Interviewer: The target is a BFN domain-containing protein from unclassified Candidatus Micrarchaeota.

Target sequence: MKLSTEGKPFRIGLDLASTNVPSLVGELRSKKFTGYLALCVKGRSGVEEAQALFDAGKIVACTYEYYKYEVLIEGEPAFKRLINACAAGYGVVDTYSLDEDALHLALVGNERAVFLAGDKPVQPPKVFSAALEEEAKALMEAQREDLLKKYKLANLKQVQK

Starting minibinder: MSEKEREEERERKRVERIKYLFKLLDEDDSLSDEEILSIIKEARQILPTLTGQTFVLLFFGPN

Co-folded model of the target and the binder:
């Protein structure tokens, strides 16, 4: 998620292995927190980062980035990945508060990441799954192939036979 | 050197650092648990500072 400001630290540098993320999300909800949660994990093939935007305790946007593949997932599919990432073996959780202007800029700047979370629980699986990474990798491969076709077609000039 | 050029150089160095840290996590099998967490924590300090150029990429790049 691309933000105009880092925000004000709320809870920073939490070790994922000793952090109950469902309880943290519940606390943010009860406090009507406005800001974001960032979860950065070591996935199977590299670093992955989830970010969830909170408006008065409600999750209103989510992004999930696979840095190795330069793939950004947005909205409800990103939230599904955030839930999976809570089960990772290594990770760090940060939360930053944002004022109303910064929240507004974040929503405008990440329009595709906005979704209606409702009262969806954060219930991590017992074991971190790489299946969602395989979907993201397939997306990157398809995008790369399409770009290569466009450049190869644009550069093809055949000498008359 | 202009202030714009100095800022671009600082941004380039941060990008190089973050890519190096990610490469270590992907390729170095000898990292301890503490080293892994330290790398992730450093990455989290750098990532927020990349919002400007990445913001443009997200809005004007491929979907």
């Amino acid at each position: 998620m691309k933000l105009s400001t880092e925000g004000k630290p709320f809870r920073i540098g939490l070790d994922l292995a000793s952090t109950n993320v469902p309880s943290l999300v519940g606390e943010l909800r009860s406090k009507k927190f406005t800001g974001y949660l960032a979860l950065c994990v070591k996935g199977r093939s590299g670093v992955e980062e989830a970010q969830a935007l909170f408006d008065a305790g409600k999750i209103v946007a989510c992004t999930y980035e696979y840095y190795k593949y330069e793939v950004l997932i947005e909205g409800e599919p990103a939230f599904k990945r955030l839930i999976n990432a809570c089960a990772a073996g290594y990770g760090v959780v940060d939360t930053y508060s944002l004022d109303e202007d910064a929240l507004h800029l974040a929503l405008v700047g990440n329009e595709r990441a906005v979704f209606l979370a409702g009262d969806k629980p954060v219930q991590p699986p017992k074991v971190f799954s790489a299946a969602l990474e395989e979907e993201a990798k397939a997306l990157m491969e398809a995008q790369r192939e399409d770009l290569l076709k466009k450049y190869k077609l644009a550069n093809l000039k055949q000498v008359q036979k | 050197m202009s202030e714009k050029e100095r800022e671009e150089e600082r941004e380039r160095k941060r990008v190089e650092r973050i890519k190096y840290l990610f490469k270590l996590l992907d390729e170095d099998d000898s990292l301890s648990d503490e080293e892994i967490l330290s790398i992730i924590k450093e990455a989290r300090q750098i990532l927020p500072t990349l919002t400007g150029q990445t913001f443009v990429l997200l809005f004007f790049g491929p979907n």

Designer: All structures and outcomes here come from computational prediction, not measurement.

Interviewer: What does the first candidate, K41M/L47D, do?

Designer: It is predicted to diminish binding sharply. In the binder's second helix, Lys41 rests against target Val92, and Leu47 against target Tyr67. The variant cannot be placed reliably, so neither substitution can be singled out.

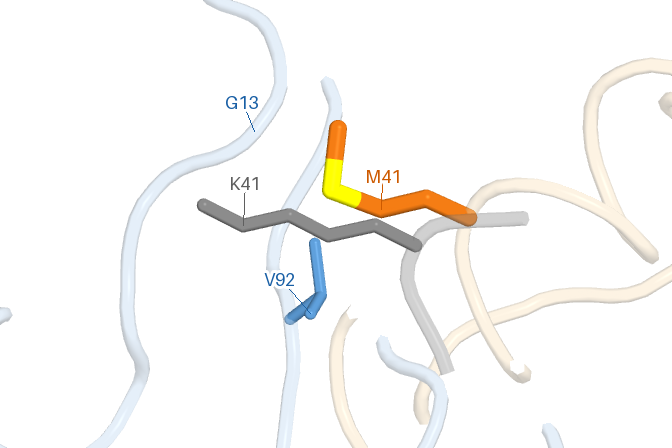
K41M overlaid on the earlier pose near target Gly13 and Val92, with the old side chain gray, the new one orange and target residues blue. In every panel, a dashed line is a polar contact in that particular model; the text follows the consensus of the predictions, so the two can differ.

Interviewer: And R44L, in the same helix?

Designer: It underperforms in silico. Binder Arg44 lies against target Cys40 and forms salt bridges with target Glu49 and Asp94. Leucine cannot pair with those acids, which may explain why its placement becomes uncertain.

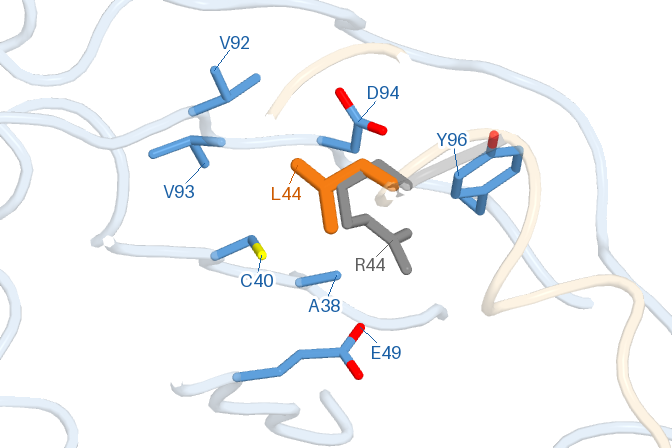
R44L beside target Cys40, Glu49 and Asp94.

Interviewer: How does I40L/F60Y fare?

Designer: It is predicted to boost binding greatly and becomes the running best. Binder Ile40 touches the target's Cys40, Lys42, Tyr90 and Val92; leucine keeps Tyr90 and otherwise meets Val41 and Gly91. Binder Ile36 picks up target Lys42. In the third helix, Phe60 has no lasting contact, while tyrosine grazes target Glu70. Leucine's different branching may fit better, but either substitution could be responsible.

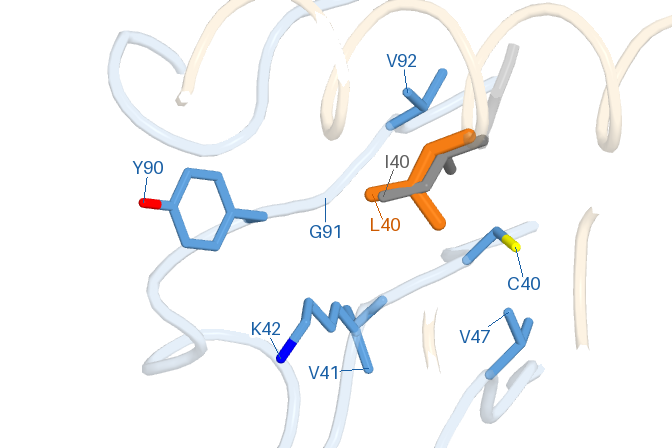
I40L among target Cys40, Val41, Lys42, Tyr90, Gly91 and Val92.

Interviewer: What about F22K/R44M on that background?

Designer: It is expected to hurt badly, and no dependable pose emerges. Phe22, in the binder's first helix, covers target Val47 and Tyr67. Lysine brings charge to that hydrophobic patch, while methionine cannot replace binder Arg44's salt bridges. Both could contribute.

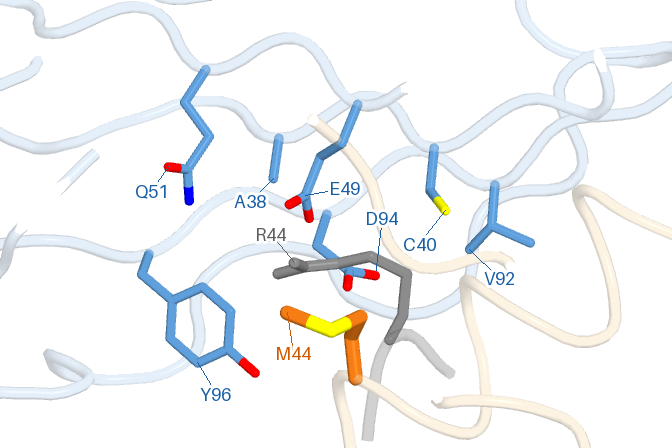
R44M overlaid on the earlier pose near target Cys40, Glu49 and Asp94.

Interviewer: What happens with D26Q/L47K?

Designer: This candidate outperforms in silico and becomes the running best. In the first helix, Gln26 gives up aspartate's salt bridge to target Lys68 but still leans on that residue. Binder Lys47 trades leucine's packing on target Tyr67 for a hydrogen bond to it, and adds a salt bridge to target Glu49. Another positive charge plausibly suits this acidic spot, though the pair shares the credit.

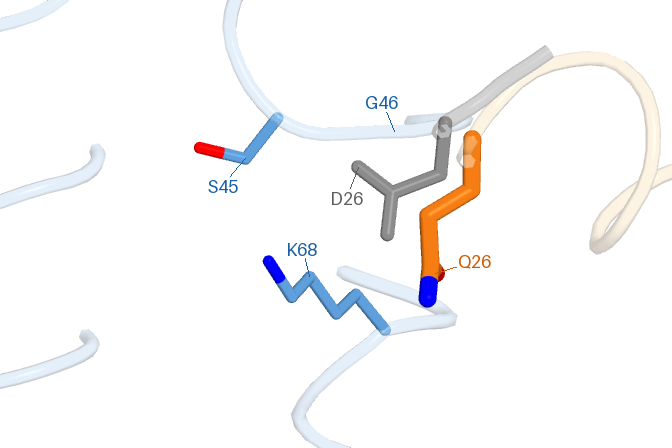
D26Q near target Ser45, Gly46 and Lys68.

Interviewer: And L25H/R44L?

Designer: It is predicted to be strongly deleterious. Leu25, in the binder's first helix, touches target Val47, and histidine is a more polar partner for it. Arg44's charge also disappears again. The binder's position is too uncertain to describe new contacts.

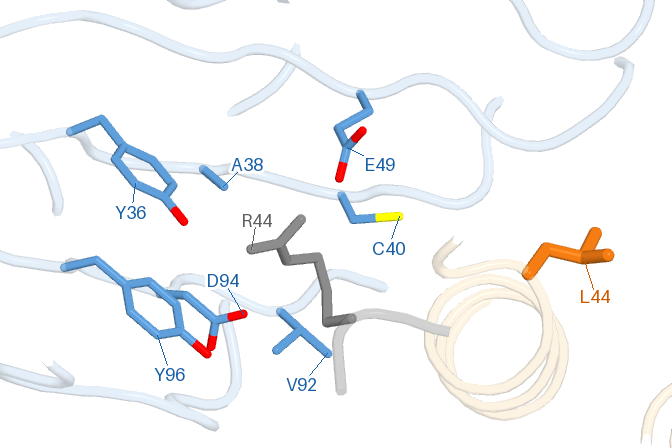
R44L overlaid on the earlier pose near target Cys40, Glu49 and Asp94.

Interviewer: How about L25F/Y60R?

Designer: It is predicted to impair binding severely, with no trustworthy placement. Phenylalanine may be too bulky where binder Leu25 meets target Val47. In the running best, binder Tyr60 lies against target Glu65 and hydrogen-bonds to it. Arginine could in principle pair with that acid, so charge alone doesn't explain the result.

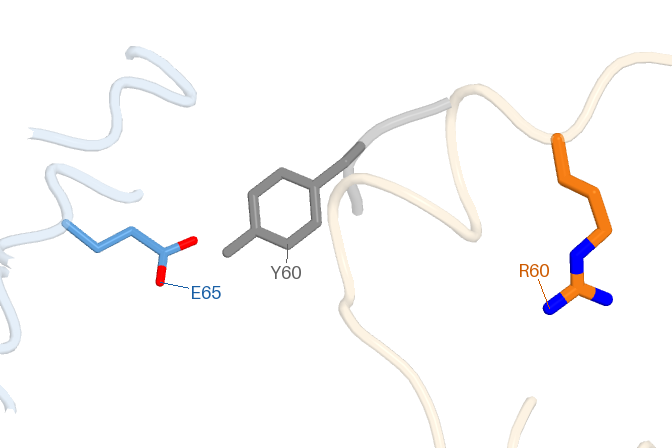
Y60R overlaid on the earlier pose beside target Glu65.

Interviewer: What does F59I do?

Designer: It is expected to hurt. Phe59, in the binder's third helix, rests on target Tyr67, whereas isoleucine makes no persistent contact. The shorter, branched side chain probably cannot reach the ring.

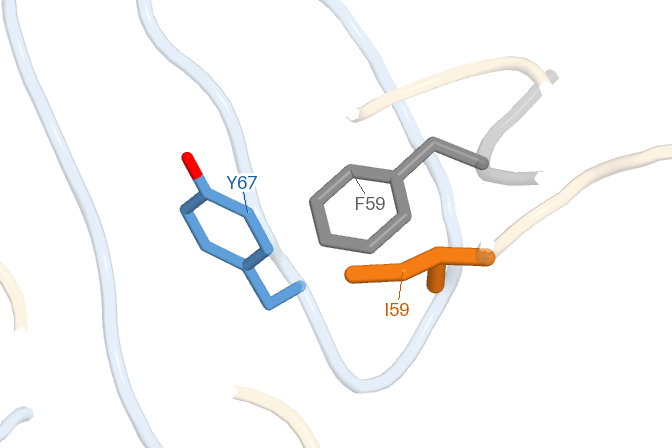
F59I beside target Tyr67.

Interviewer: And Q26S?

Designer: This one underperforms in silico. Binder Ser26 hydrogen-bonds to the backbone of target Ser45 but loses glutamine's contact with target Lys68. The new bond apparently does not make up for the lost reach.

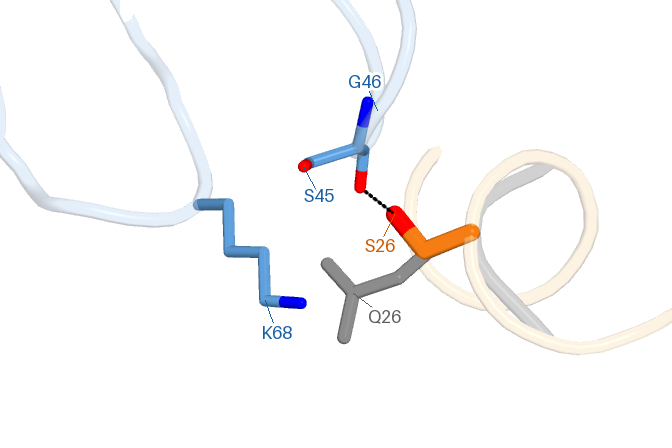
Q26S near target Ser45, Gly46 and Lys68.

Interviewer: What comes of P48Q/F59L?

Designer: The pair is predicted to diminish binding. Pro48, in the binder's second helix, touches target Glu6 and Tyr96; glutamine keeps Tyr96 and hydrogen-bonds to target Tyr36. Binder Leu59 still reaches target Tyr67. Elsewhere, binder Leu40 and Arg44 lose packing against target Cys40 and Asp94, respectively. That loosening may matter, but I cannot assign it to either substitution.

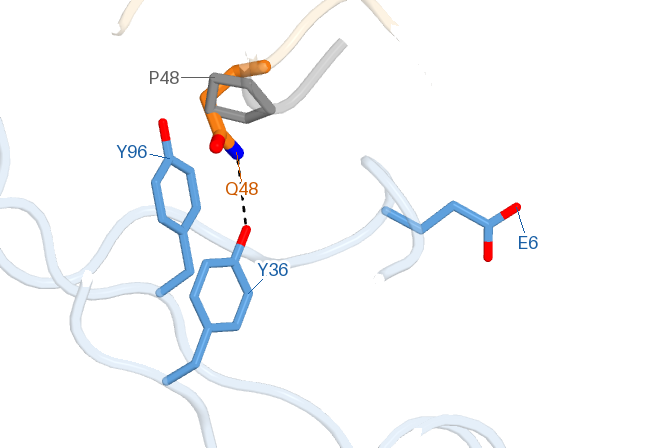
P48Q near target Glu6, Tyr36 and Tyr96.

Interviewer: How does L25A/L40A compare?

Designer: A large loss of binding is predicted. Both binder leucines touch target Val47, and Leu40 also meets target Cys40, Val41 and Tyr90. Alanines probably leave this surface poorly filled, though the variant yields no reliable structure to check.

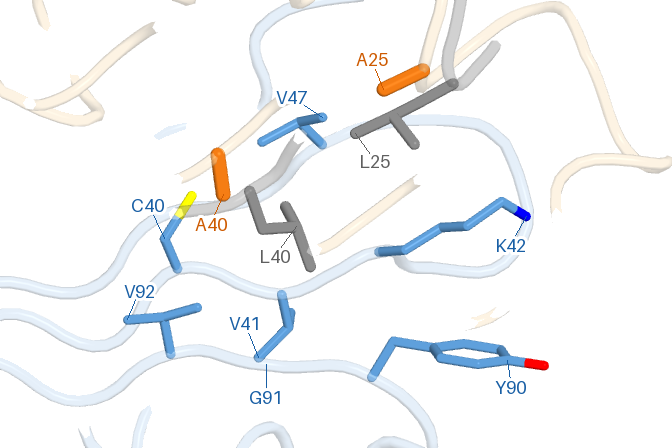
L40A and L25A overlaid on the earlier pose near target Cys40, Val41, Val47 and Tyr90.

Interviewer: And K47P/T51V?

Designer: It underperforms by a wide margin in silico. Binder Lys47 loses its bonds to target Glu49 and Tyr67, and loop residue Thr51 its contact with target Ser4 and Thr5. Neither replacement holds a contact. The binder shifts, with Leu25 leaving target Val47. Proline may also distort the helix.

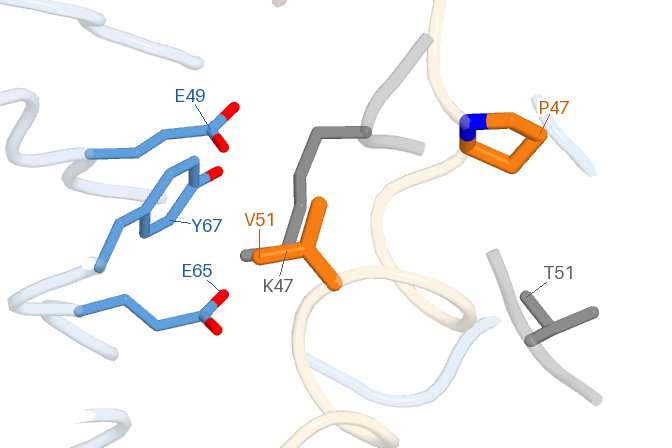
T51V and K47P, with the old binder overlaid on the new pose, near target Glu49, Glu65 and Tyr67.

Interviewer: What about F22Y/L37I?

Designer: It is predicted to impair binding markedly. Binder Tyr22 keeps phenylalanine's partners, target Val47 and Tyr67. In the second helix, Ile37 touches target Tyr90, whereas leucine touches target Asp15. Binder Leu40 loses target Cys40 and Val47, so the added hydroxyl or the altered branching may disturb the central packing.

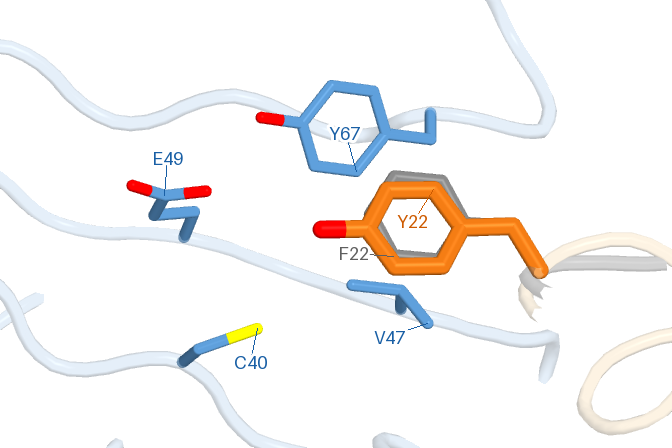
F22Y near target Cys40, Val47, Glu49 and Tyr67.

Interviewer: How does I36E/V56A do?

Designer: It is predicted to be about neutral, so the running best stays. Ile36, in the binder's second helix, lies against target Lys42 and Tyr90; glutamate forms a salt bridge with the first and a hydrogen bond with the second. However, binder Asp33 loses its own hydrogen bond to Tyr90, and Leu40 and Arg44 lose some packing, so gains and losses may cancel. Binder position 56 has no regular target contact either way.

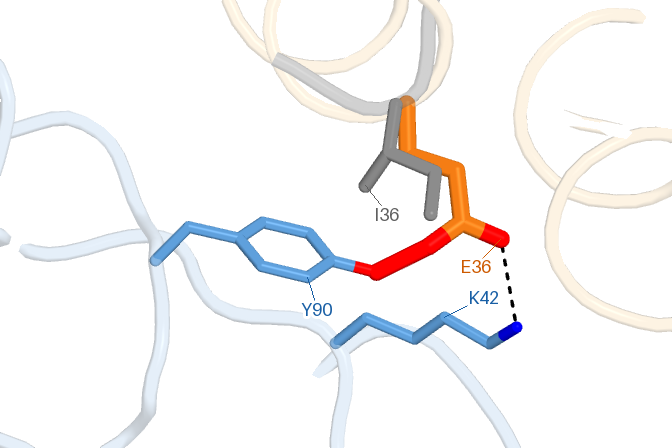
I36E beside target Lys42 and Tyr90.

Interviewer: And R44Y/Y60D?

Designer: It is expected to hurt considerably, and the pose is unresolved. Tyrosine lacks the charge binder Arg44 offers target Glu49 and Asp94. Aspartate at binder position 60 would put a negative charge near target Glu65, a possible further penalty.

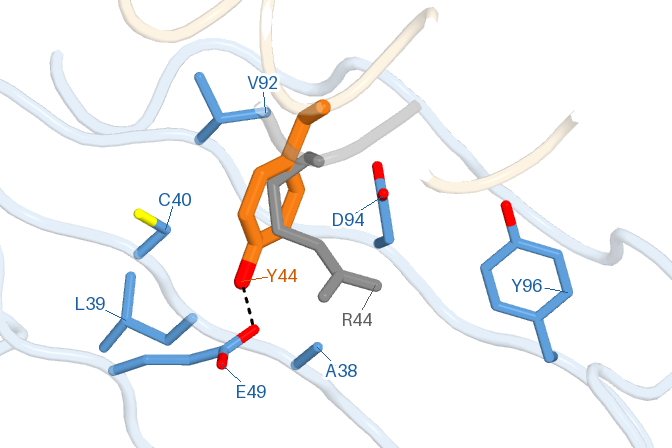
R44Y near target Cys40, Glu49 and Asp94.

Interviewer: What does L37M/L40G do?

Designer: It is predicted to be highly deleterious. Binder Gly40 only brushes target Tyr90, losing leucine's other partners, and binder Met37 meets target Gly89 instead of Asp15. The binder docks differently. Removing a central side chain and putting flexible glycine in a helix is a likely cause, though methionine may contribute.

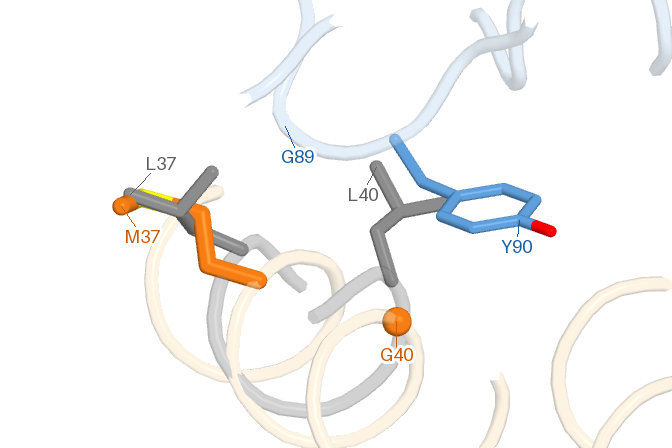
L40G and L37M, with the old binder overlaid on the new pose, near target Gly89 and Tyr90.

Interviewer: And P48A?

Designer: It is predicted to improve binding and becomes the running best. Binder Ala48 keeps target Tyr96 and lets go of Glu6. The binder's Leu40, Lys41 and Lys47 gain packing on target Gly91, Gly13 and Glu49, respectively, while Arg44 loses target Val92. Small, helix-friendly alanine may let the helix settle more closely.

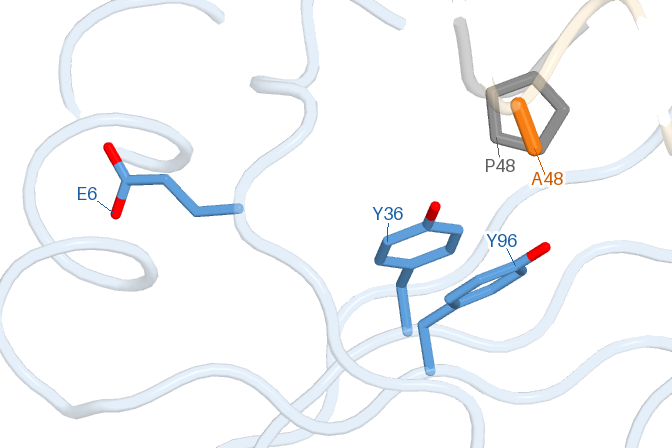
P48A near target Glu6, Tyr36 and Tyr96.

Interviewer: What about Y60A?

Designer: It underperforms in silico. Binder Tyr60 hydrogen-bonds to target Glu65 and lies against both Glu65 and Glu70; alanine holds neither. The binder shifts, and its Leu40 loses target Cys40 and Val47, suggesting that the tyrosine steadies the wider interface.

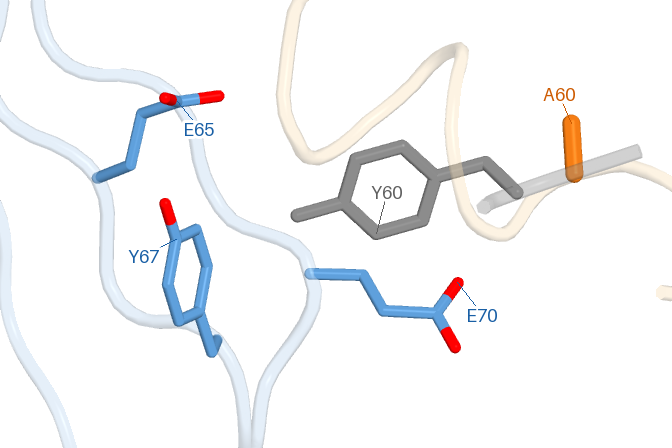
Y60A near target Glu65, Tyr67 and Glu70.

Interviewer: Which design is best overall?

Designer: The one carrying D26Q/I40L/L47K/P48A/F60Y. It is predicted to bind far better than the start, with a confidently modelled interface.

Final sequence: MSEKEREEERERKRVERIKYLFKLLQEDDSLSDEEILSILKEARQIKATLTGQTFVLLFYGPN

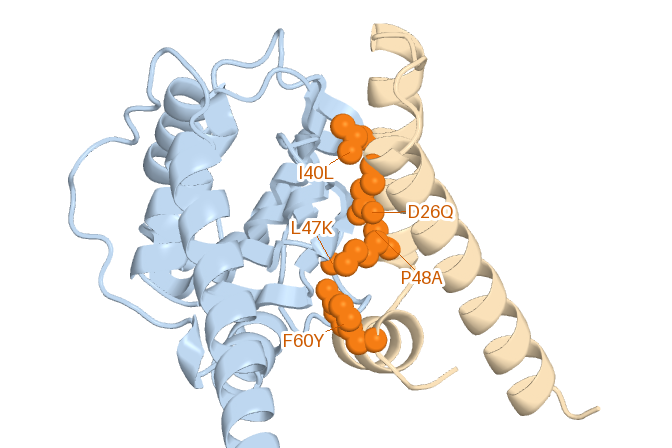
The final complex, with the target pale blue, the binder pale orange and side chains that differ from the start as orange spheres.

Interviewer: What does this target want from a binder?

Designer: The predictions favor a hydrophobic center: binder Leu40 against target Cys40, Val41 and Tyr90, with Phe22 and Leu25 over target Val47 and Phe59 on target Tyr67. Beside it they favor positive charge, with Arg44 facing target Glu49 and Asp94, and Lys47 also facing Glu49. They prefer glutamine to serine at binder position 26, alanine to proline at 48, and tyrosine at 60, near target Glu65. Position 36 appears to tolerate glutamate.

They argue against uncharged replacements for Arg44 and against shrinking Gln26, Phe59 or Tyr60. Tiny residues at 40, aspartate or proline at 47, and replacements at 22, 25 or 37 also fare poorly, although that evidence comes only from paired substitutions.